Scientist: The target is a ClpX-type ZB domain-containing protein from Bosea: MSSHLVRCATHGSDTAAFVCSHLVETLRDGEARGVFWSRDHDGCINAYCSRCADAIDDNGGELTSDIETKFDIQLICEACFTKIAHSNGLREFN

The starting binder is a nanobody, numbered sequentially along its chain: EVQLVESGGGLVQAGGSLRLSCAASGSTVSSHLVGWYRQAPGKQRVVVASINSGGKIEYSNSVKGRFTISRDNAKNTVYLQMNSLKPEDTAVYYCWLKKLFRSSYWGQGTQVTVSS

Predicted starting complex, target first:
Amino acid sequence: MSSHLVRCATHGSDTAAFVCSHLVETLRDGEARGVFWSRDHDGCINAYCSRCADAIDDNGGELTSDIETKFDIQLICEACFTKIAHSNGLREFN
Amino acid sequence: EVQLVESGGGLVQAGGSLRLSCAASGSTVSSHLVGWYRQAPGKQRVVVASINSGGKIEYSNSVKGRFTISRDNAKNTVYLQMNSLKPEDTAVYYCWLKKLFRSSYWGQGTQVTVSS
Repeated sequence: MSSHLVRCATHGSDTAAFVCSHLVETLRDGEARGVFWSRDHDGCINAYCSRCADAIDDNGGELTSDIETKFDIQLICEACFTKIAHSNGLREFN
Repeated sequence: EVQLVESGGGLVQAGGSLRLSCAASGSTVSSHLVGWYRQAPGKQRVVVASINSGGKIEYSNSVKGRFTISRDNAKNTVYLQMNSLKPEDTAVYYCWLKKLFRSSYWGQGTQVTVSS
């Protein structure tokens, strides 16, 4: 199994997660933004907020490169994503 | 299909410098999260540096202040300038590009060996 390892100052070594910059801001301000997520074929979390989901919907439901560019995807650790998910109301997320 | 070709690796003494290049085709480096991973013998592949579509740059703590990631959008190329190299930087360095919800794209890797 291929792994995307990231070193996080708070959580040590962990699996990478790929998250829109809007959701990453939840770590700073605690503000809920909605969360849409799934695991990719490498086993990594990929996630975006409701605003990014609206952009996909406005593009006929298609995630094209020009729409994805606007997500400003960041690489974080899965434990950091878990905190984002909990702050967004997904309390049972693990 | 996306292809990533690394170059610039080699043998260098501790304290020296190397510049790695990654020429991309089949996708634009400015539209995605791109960067560099490395894998030391017997260890897992770990992130070294990344730059996203908005220009946000992240470094692992072990290389911060010594390595600089950059990109040249006209050449569709990503660079890693490595200064003040240490023996623990010895690894195969991989260029890497992420498209959301897809498996990552990887180059073939370029060896960097830092002698004491």

How does it sit?

Colleague: Its CDR3 lays Leu100 and Phe101 on a largely hydrophobic patch that includes target Tyr48, Leu63, Phe71 and Ile73. CDR2 hydrogen-bonds around target Thr69 and Asp72, while framework Val47 pairs backbones with target Leu5. These structures and all the outcomes are unverified computational predictions, not measurements.

Scientist: What about S31P, S53A, F101V and S104F together?

Colleague: Binder Ser31 and Ser53 hydrogen-bond to target Thr69, Ser53 also to Asp72. Phe101 rests on target Asn46, Tyr48 and Leu63, and Ser104 bonds to His4 and Asp42. The variant comes out far behind in the prediction. Phe104 reaches target Phe18, but Val101 keeps only a backbone bond, and the serines' hydrogen bonds disappear. Those losses probably outweigh the new packing.

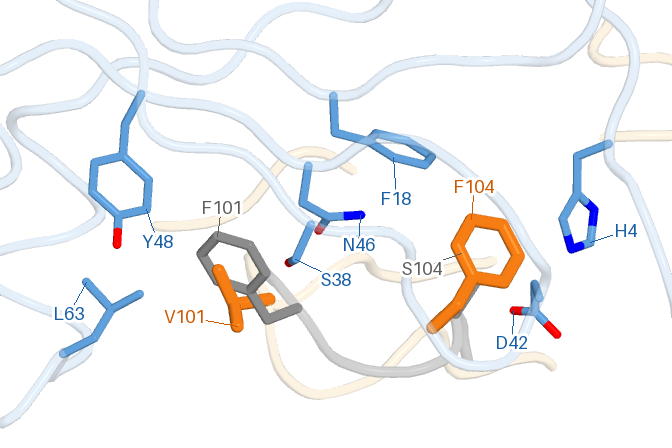
F101V and S104F near target His4, Phe18 and Tyr48, with old side chains gray, new ones orange and target residues blue. These views use one predicted model apiece and draw its polar contacts as dashes; the description keeps to bonds found in a majority of the models.

Scientist: And G54S, F101I and S103L? Gly54's backbone bonds to target Asp72, Phe101 covers the Tyr48 patch, and Ser103 bonds to Asp42.

Colleague: Predicted binding is weaker. Ser54 adds a bond to target Asp72, but Ile101 packs only against Tyr48, and Leu103 trades the Asp42 bond for contact with His41. Reduced coverage of the patch may contribute.

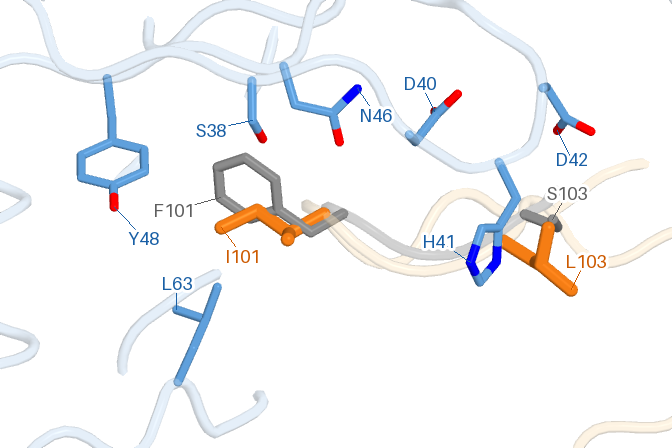
F101I and S103L beside target His41, Asp42 and Tyr48.

Scientist: Suppose G54S comes with L100Y and S104Y?

Colleague: Gly54 and Ser104 have those same hydrogen bonds, and Leu100 nestles among target Asn46, Leu63, Glu68, Phe71 and Ile73. This is a large predicted loss. No reliable binding arrangement emerges, so crowding by the tyrosines is only a guess.

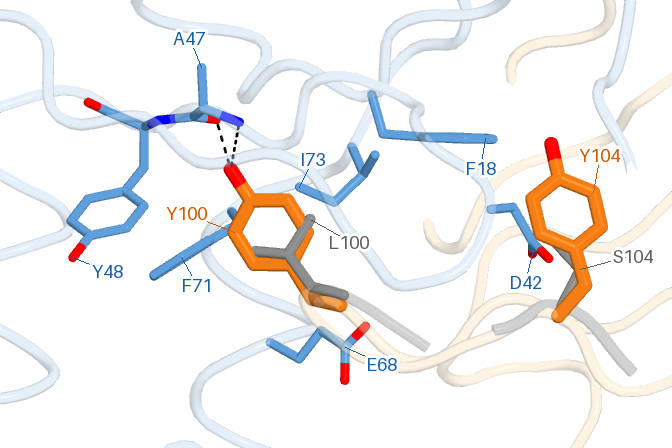
L100Y and S104Y with target Phe18, Asp42 and Phe71.

Scientist: Asn52 bonds to the backbone of target Asp72 and Ile73. Lys98 touches target Phe18, bonds to Asn46 and forms a salt bridge with Asp40, and Ser103 bonds to Asp42. What do N52Y, K98G and S103A do?

Colleague: They are expected to reduce affinity sharply. Tyr52 lies along target Ile73 to Leu75, and Ala103 meets His41, but Gly98 has no side chain to replace lysine's interactions. Losing that charge pairing is a plausible cost.

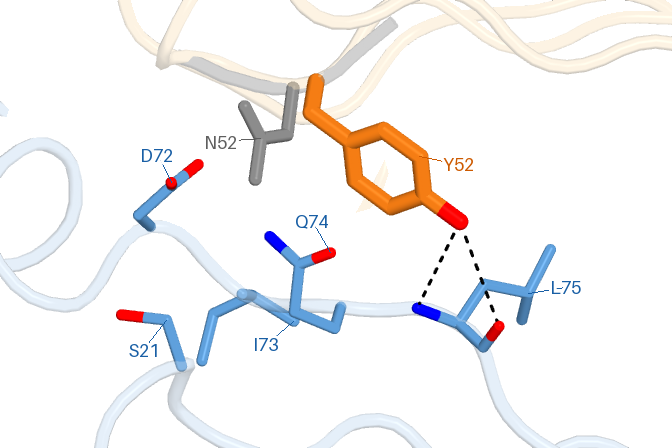
N52Y alongside target Ile73, Gln74 and Leu75.

Scientist: How about G54N, K56R, E58Q and S104A?

Colleague: Gly54 bonds to target Asp72, Lys56 leans on Gln74, Glu58 has no lasting contact, and Ser104 bonds to His4 and Asp42. The variant comes out ahead in the prediction and becomes the running best, with all four edits carried forward. Asn54 bonds to target Thr69 and Asp72. Arg56 adds a salt bridge to Asp72 and a bond to Ser21, while Gln58 packs against Gln74 and Leu75 and bonds to Leu75's backbone. Ala104 keeps the backbone bond to target Asp42. The richer CDR2 network probably helps, since arginine can engage several partners and glutamine, unlike glutamate, can donate hydrogen bonds.

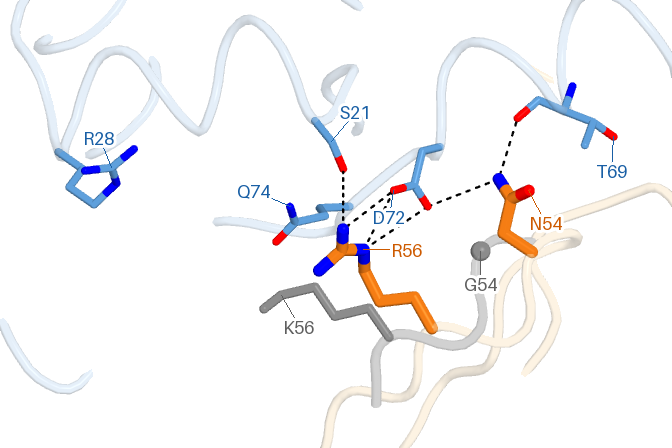
K56R and G54N near target Ser21, Thr69, Asp72 and Gln74.

Scientist: From there, S53P, Q58N, F101I and S103P? Ser53 bonds to target Thr69, Gln58 holds Gln74 and Leu75, Phe101 covers the Tyr48 patch, and Ser103 bonds to Asp42.

Colleague: Predicted binding is much weaker. Pro53 shifts to target Ile73, and Ile101 still meets Tyr48 and Leu63, but Asn58 and Pro103 lack steady partners. Binder Arg56 also loses its salt bridge. The shorter amide and rigid prolines may unsettle the polar network.

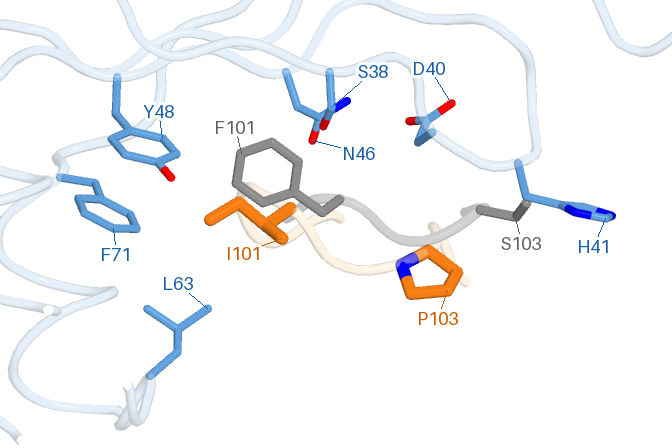
F101I and S103P with target His41, Tyr48 and Leu63.

Scientist: What of L33I, N54L and R102L?

Colleague: Leu33 touches target Phe18, Asn54 bonds to Thr69 and Asp72, and Arg102 only grazes Asp40. The set is predicted to be beneficial, so all three edits enter the running best. Ile33 meets target Ile73, Leu54 lies against Thr69 and Asp72, and Leu102 stays peripheral. Binder Leu100 now also reaches target Phe18, and binder Lys99 bonds to target Ser65. Snugger hydrophobic packing may explain it, though no edit can be credited alone.

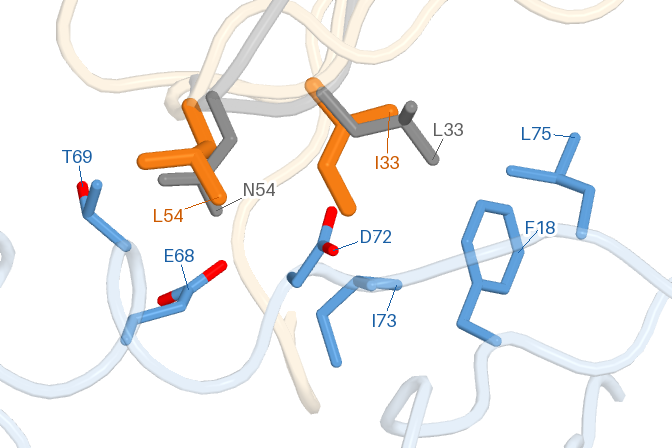
L33I and N54L near target Phe18, Thr69, Asp72 and Ile73.

Scientist: Now Asn52 bonds to target Asp72 and Ile73, Leu54 rests on Thr69 and Asp72, and Leu102 skims Asp40. How do N52M, L54A and L102H fare?

Colleague: The prediction puts them far behind. Met52 touches target Ile73 and Leu75 without those bonds, Ala54 reaches only Thr69, and His102 remains marginal. Hydrophobic contact seems a poor substitute for asparagine's hydrogen bonds here.

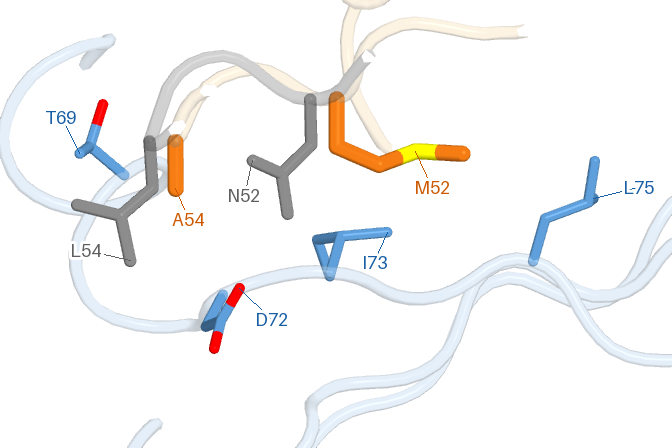
N52M and L54A beside target Thr69, Asp72 and Ile73.

Scientist: And L54I, L100W and S103V?

Colleague: Leu54 sits on target Thr69 and Asp72, Leu100 fills its pocket, and Ser103 brushes His41 and Asp42. A large loss is predicted. Ile54 and Val103 keep similar contacts, while Trp100 gains target Ala47 and Tyr48 but gives up Phe18, Leu63 and the backbone bond to Glu68. The bulky ring may seat the loop differently.

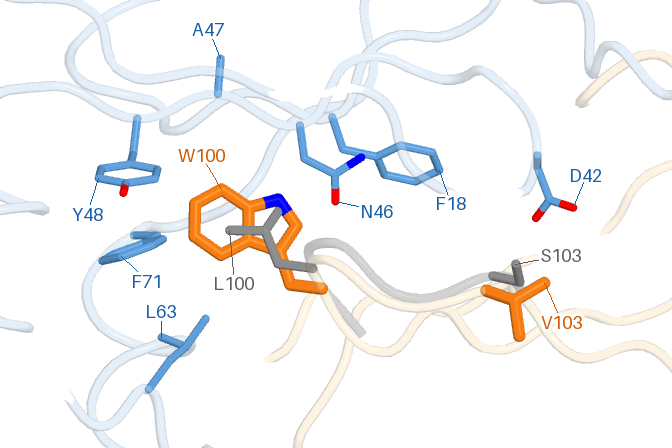
L100W and S103V with target Phe18, Asp42, Tyr48 and Leu63.

Scientist: What about S53N, L100R and F101I, replacing the residue that bonds to target Thr69 and both hydrophobic CDR3 contacts?

Colleague: Expected affinity falls steeply. Asn53 hardly engages, and Arg100 retains only target Leu63, although Ile101 keeps phenylalanine's partners. A charged side chain likely suits the mostly nonpolar pocket poorly.

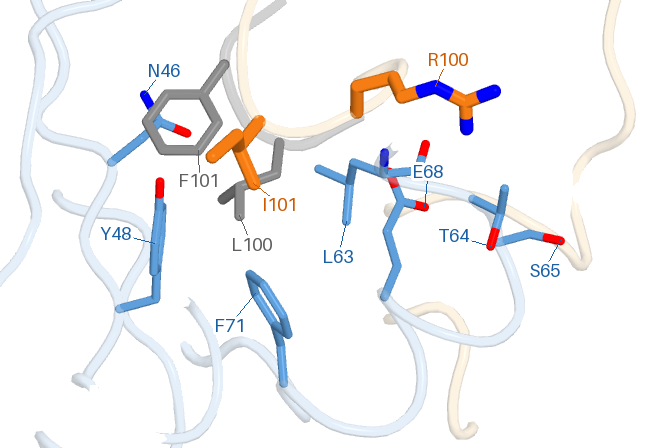
L100R and F101I near target Tyr48, Leu63 and Phe71.

Scientist: Ile33 touches target Ile73, Leu100 occupies the pocket, and Leu102 is barely near Asp40. What happens with I33V, L100A and the reversion L102R?

Colleague: They are predicted to be deleterious. Val33 and Arg102 change little in contacts, but Ala100 holds only target Glu68. A methyl group presumably leaves the pocket underfilled.

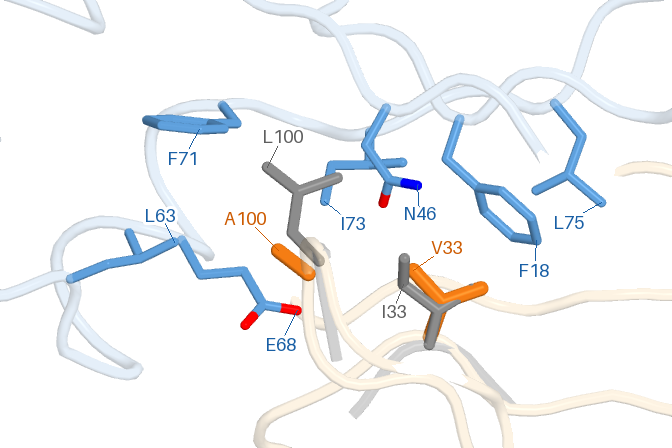
L100A and I33V with target Glu68, Phe71 and Ile73.

Scientist: And I33S, S50R, L54K and L100I?

Colleague: Ile33 meets target Ile73, Ser50 grazes Leu75, Leu54 covers Thr69 and Asp72, and Leu100's partners include Phe18 and Phe71. The variant comes out behind in the prediction. Arg50 bonds to target Ile73's backbone and Lys54 preserves the packing, but Ser33 makes only glancing contact and Ile100 misses both phenylalanines. Side-chain shape may matter as well as hydrophobicity.

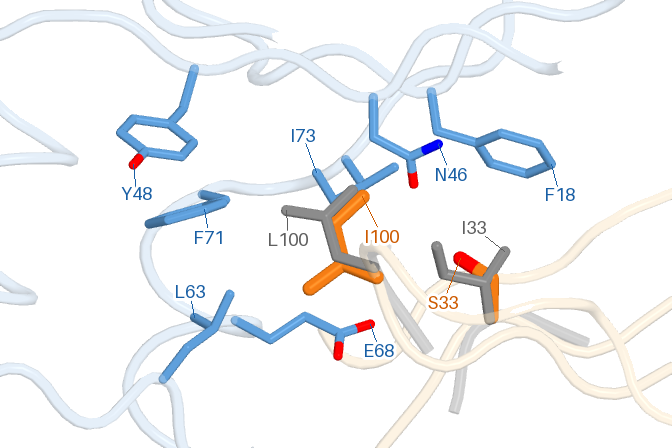
L100I and I33S near target Phe18, Phe71 and Ile73.

Scientist: Asn52 bonds to target Asp72 and Ile73, Ser53 bonds to Thr69, and Trp96 lies against Phe18 and Leu75. What about N52H, S53R and W96Y?

Colleague: Predicted binding is far weaker. The binder finds no dependable placement, so there are no contacts to show which edit is responsible.

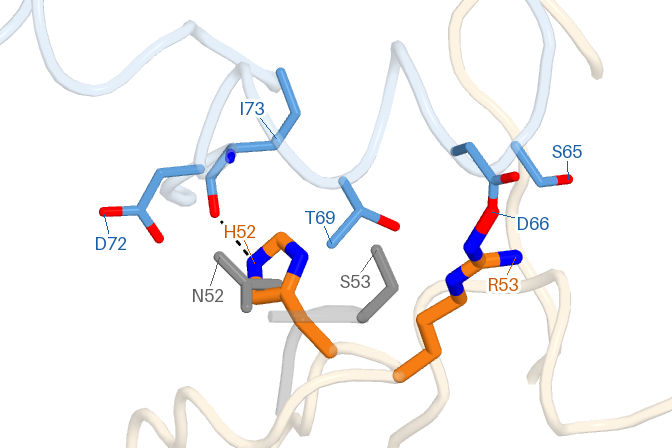
N52H and S53R beside target Thr69, Asp72 and Ile73.

Scientist: How do S53P, Q58K and L100M compare?

Colleague: Ser53 bonds to target Thr69, Gln58 grips Gln74 and Leu75, and Leu100 spans the pocket. The edits are expected to reduce affinity. Pro53 and Lys58 still touch target Thr69 and Leu75, respectively, but without hydrogen bonds, and Met100 misses Leu63 and Phe71. Several modest losses probably add up.

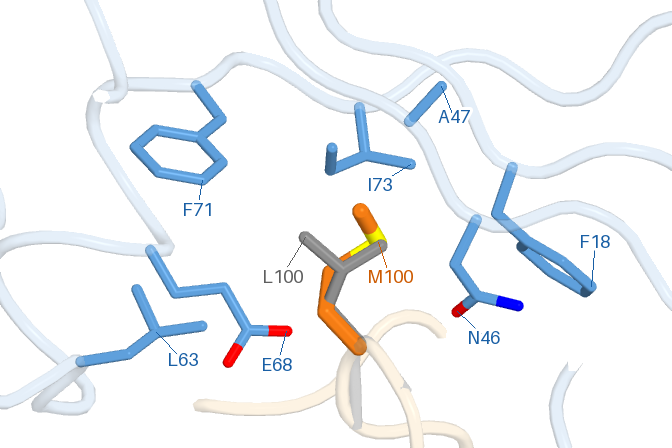
L100M among target Phe18, Leu63, Phe71 and Ile73.

Scientist: Take I33V, S53Y, K99L and F101L. The old residues meet target Ile73, Thr69, Ser65 and the Tyr48 patch, respectively.

Colleague: That is a large predicted loss. Val33 keeps its contact and Tyr53 gains a bond to target Glu68, but Leu99 cannot bond to Ser65, and Leu101 no longer packs against Asn46. These changes do not clearly explain so big a drop.

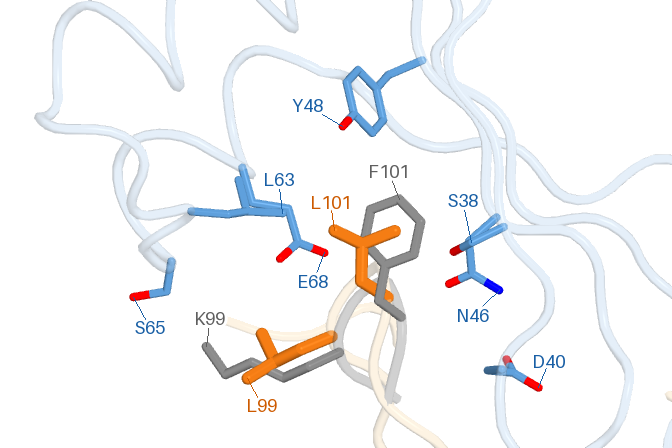
F101L and K99L near target Asn46, Tyr48 and Ser65.

Scientist: And S31R, N52K, S53A and L100V?

Colleague: Ser31 skims target Ser65, Asn52 and Ser53 bond to Asp72, Ile73 and Thr69, and Leu100 fills the pocket. The variant falls far behind in the prediction, with no trustworthy arrangement on the target. Disturbing CDR2 and CDR3 together may be too much.

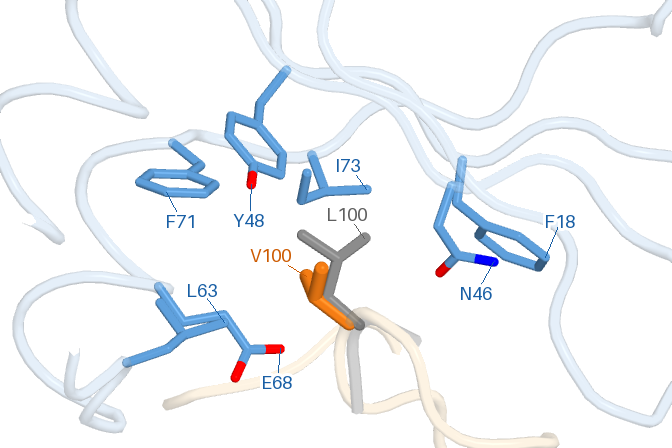
L100V with target Leu63, Phe71 and Ile73.

Scientist: Leu54 rests on target Thr69 and Asp72, Leu100 is in its pocket, Leu102 grazes Asp40, and Ala104's backbone bonds to Asp42. What of L54F, L100T, L102F and A104R?

Colleague: The set is predicted to be strongly deleterious. Arg104 forms salt bridges with target Asp40 and Asp42, and Phe102 pairs backbones with His41. However, Phe54 loses target Thr69 and Thr100 has no stable contact. New charge pairs apparently cannot make up for the lost packing.

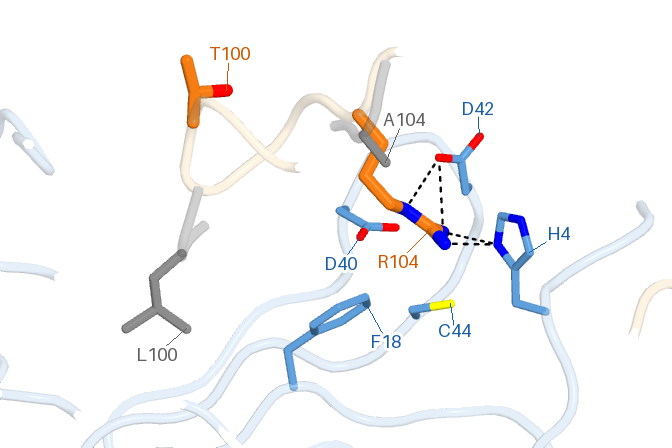
L100T and A104R near target Phe18, Asp40 and Asp42, with the old binder overlaid on the new pose.

Scientist: What about S53N, K98Q and F101L?

Colleague: Ser53 bonds to target Thr69, Lys98 engages Phe18, Asp40 and Asn46, and Phe101 covers the Tyr48 patch. Much weaker binding is predicted. Asn53 bonds to the target's backbone, and Gln98 finds His4 but lacks the Asp40 salt bridge, while Leu101 misses Tyr48. The lost charge and aromatic contact are likely contributors.

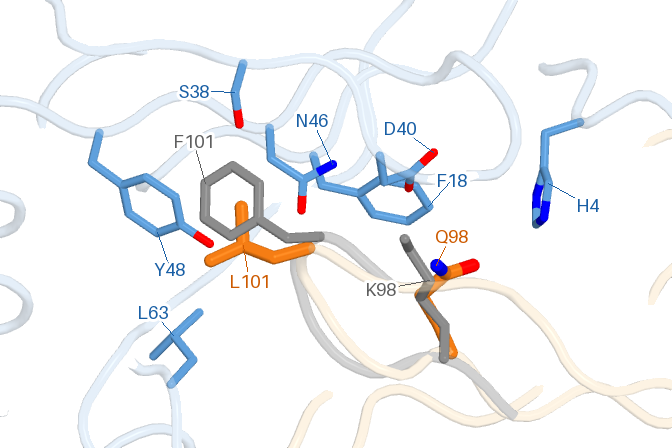
F101L and K98Q beside target His4, Asp40 and Tyr48.

Scientist: Which design is best overall?

Colleague: The one carrying L33I, G54L, K56R, E58Q, R102L and S104A. It comes out far ahead of the start in the prediction, with a confidently modelled interface: EVQLVESGGGLVQAGGSLRLSCAASGSTVSSHIVGWYRQAPGKQRVVVASINSLGRIQYSNSVKGRFTISRDNAKNTVYLQMNSLKPEDTAVYYCWLKKLFLSAYWGQGTQVTVSS

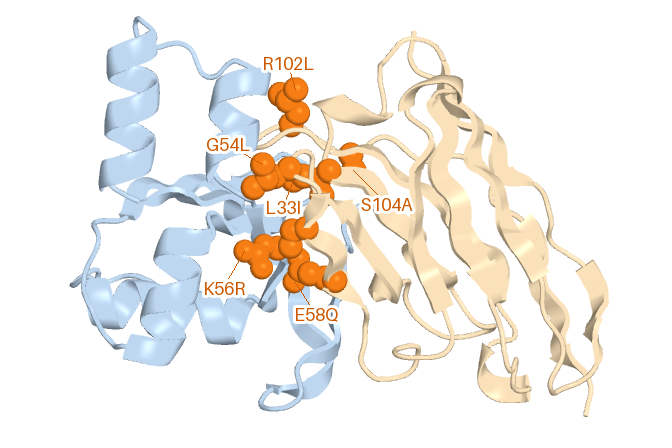
The whole final complex, with the target pale blue, the binder pale orange and side chains that differ from the start as orange spheres.

Scientist: So what does this target want from a binder?

Colleague: In CDR3, the predictions favor a leucine at 100 for the pocket around target Phe71 and Ile73, an aromatic Phe101 against Tyr48 and Leu63, and a positive Lys98 opposite Asp40. In CDR2, they favor compact hydrogen-bonding residues, Asn52 and Ser53, with Leu54 packing beside them. Arg56 supplies a positive charge for target Asp72, and Gln58 an amide long enough to reach Leu75's backbone. Binder Ile33 and Trp96 add hydrophobic support, and Val47 pairs backbones with target Leu5.

They disfavor making binder position 100 larger, smaller or polar, swapping Phe101 for an aliphatic residue, removing Lys98's charge, and putting bulk or proline in place of Asn52 or Ser53. Since edits always come in groups, each of these preferences is an inference.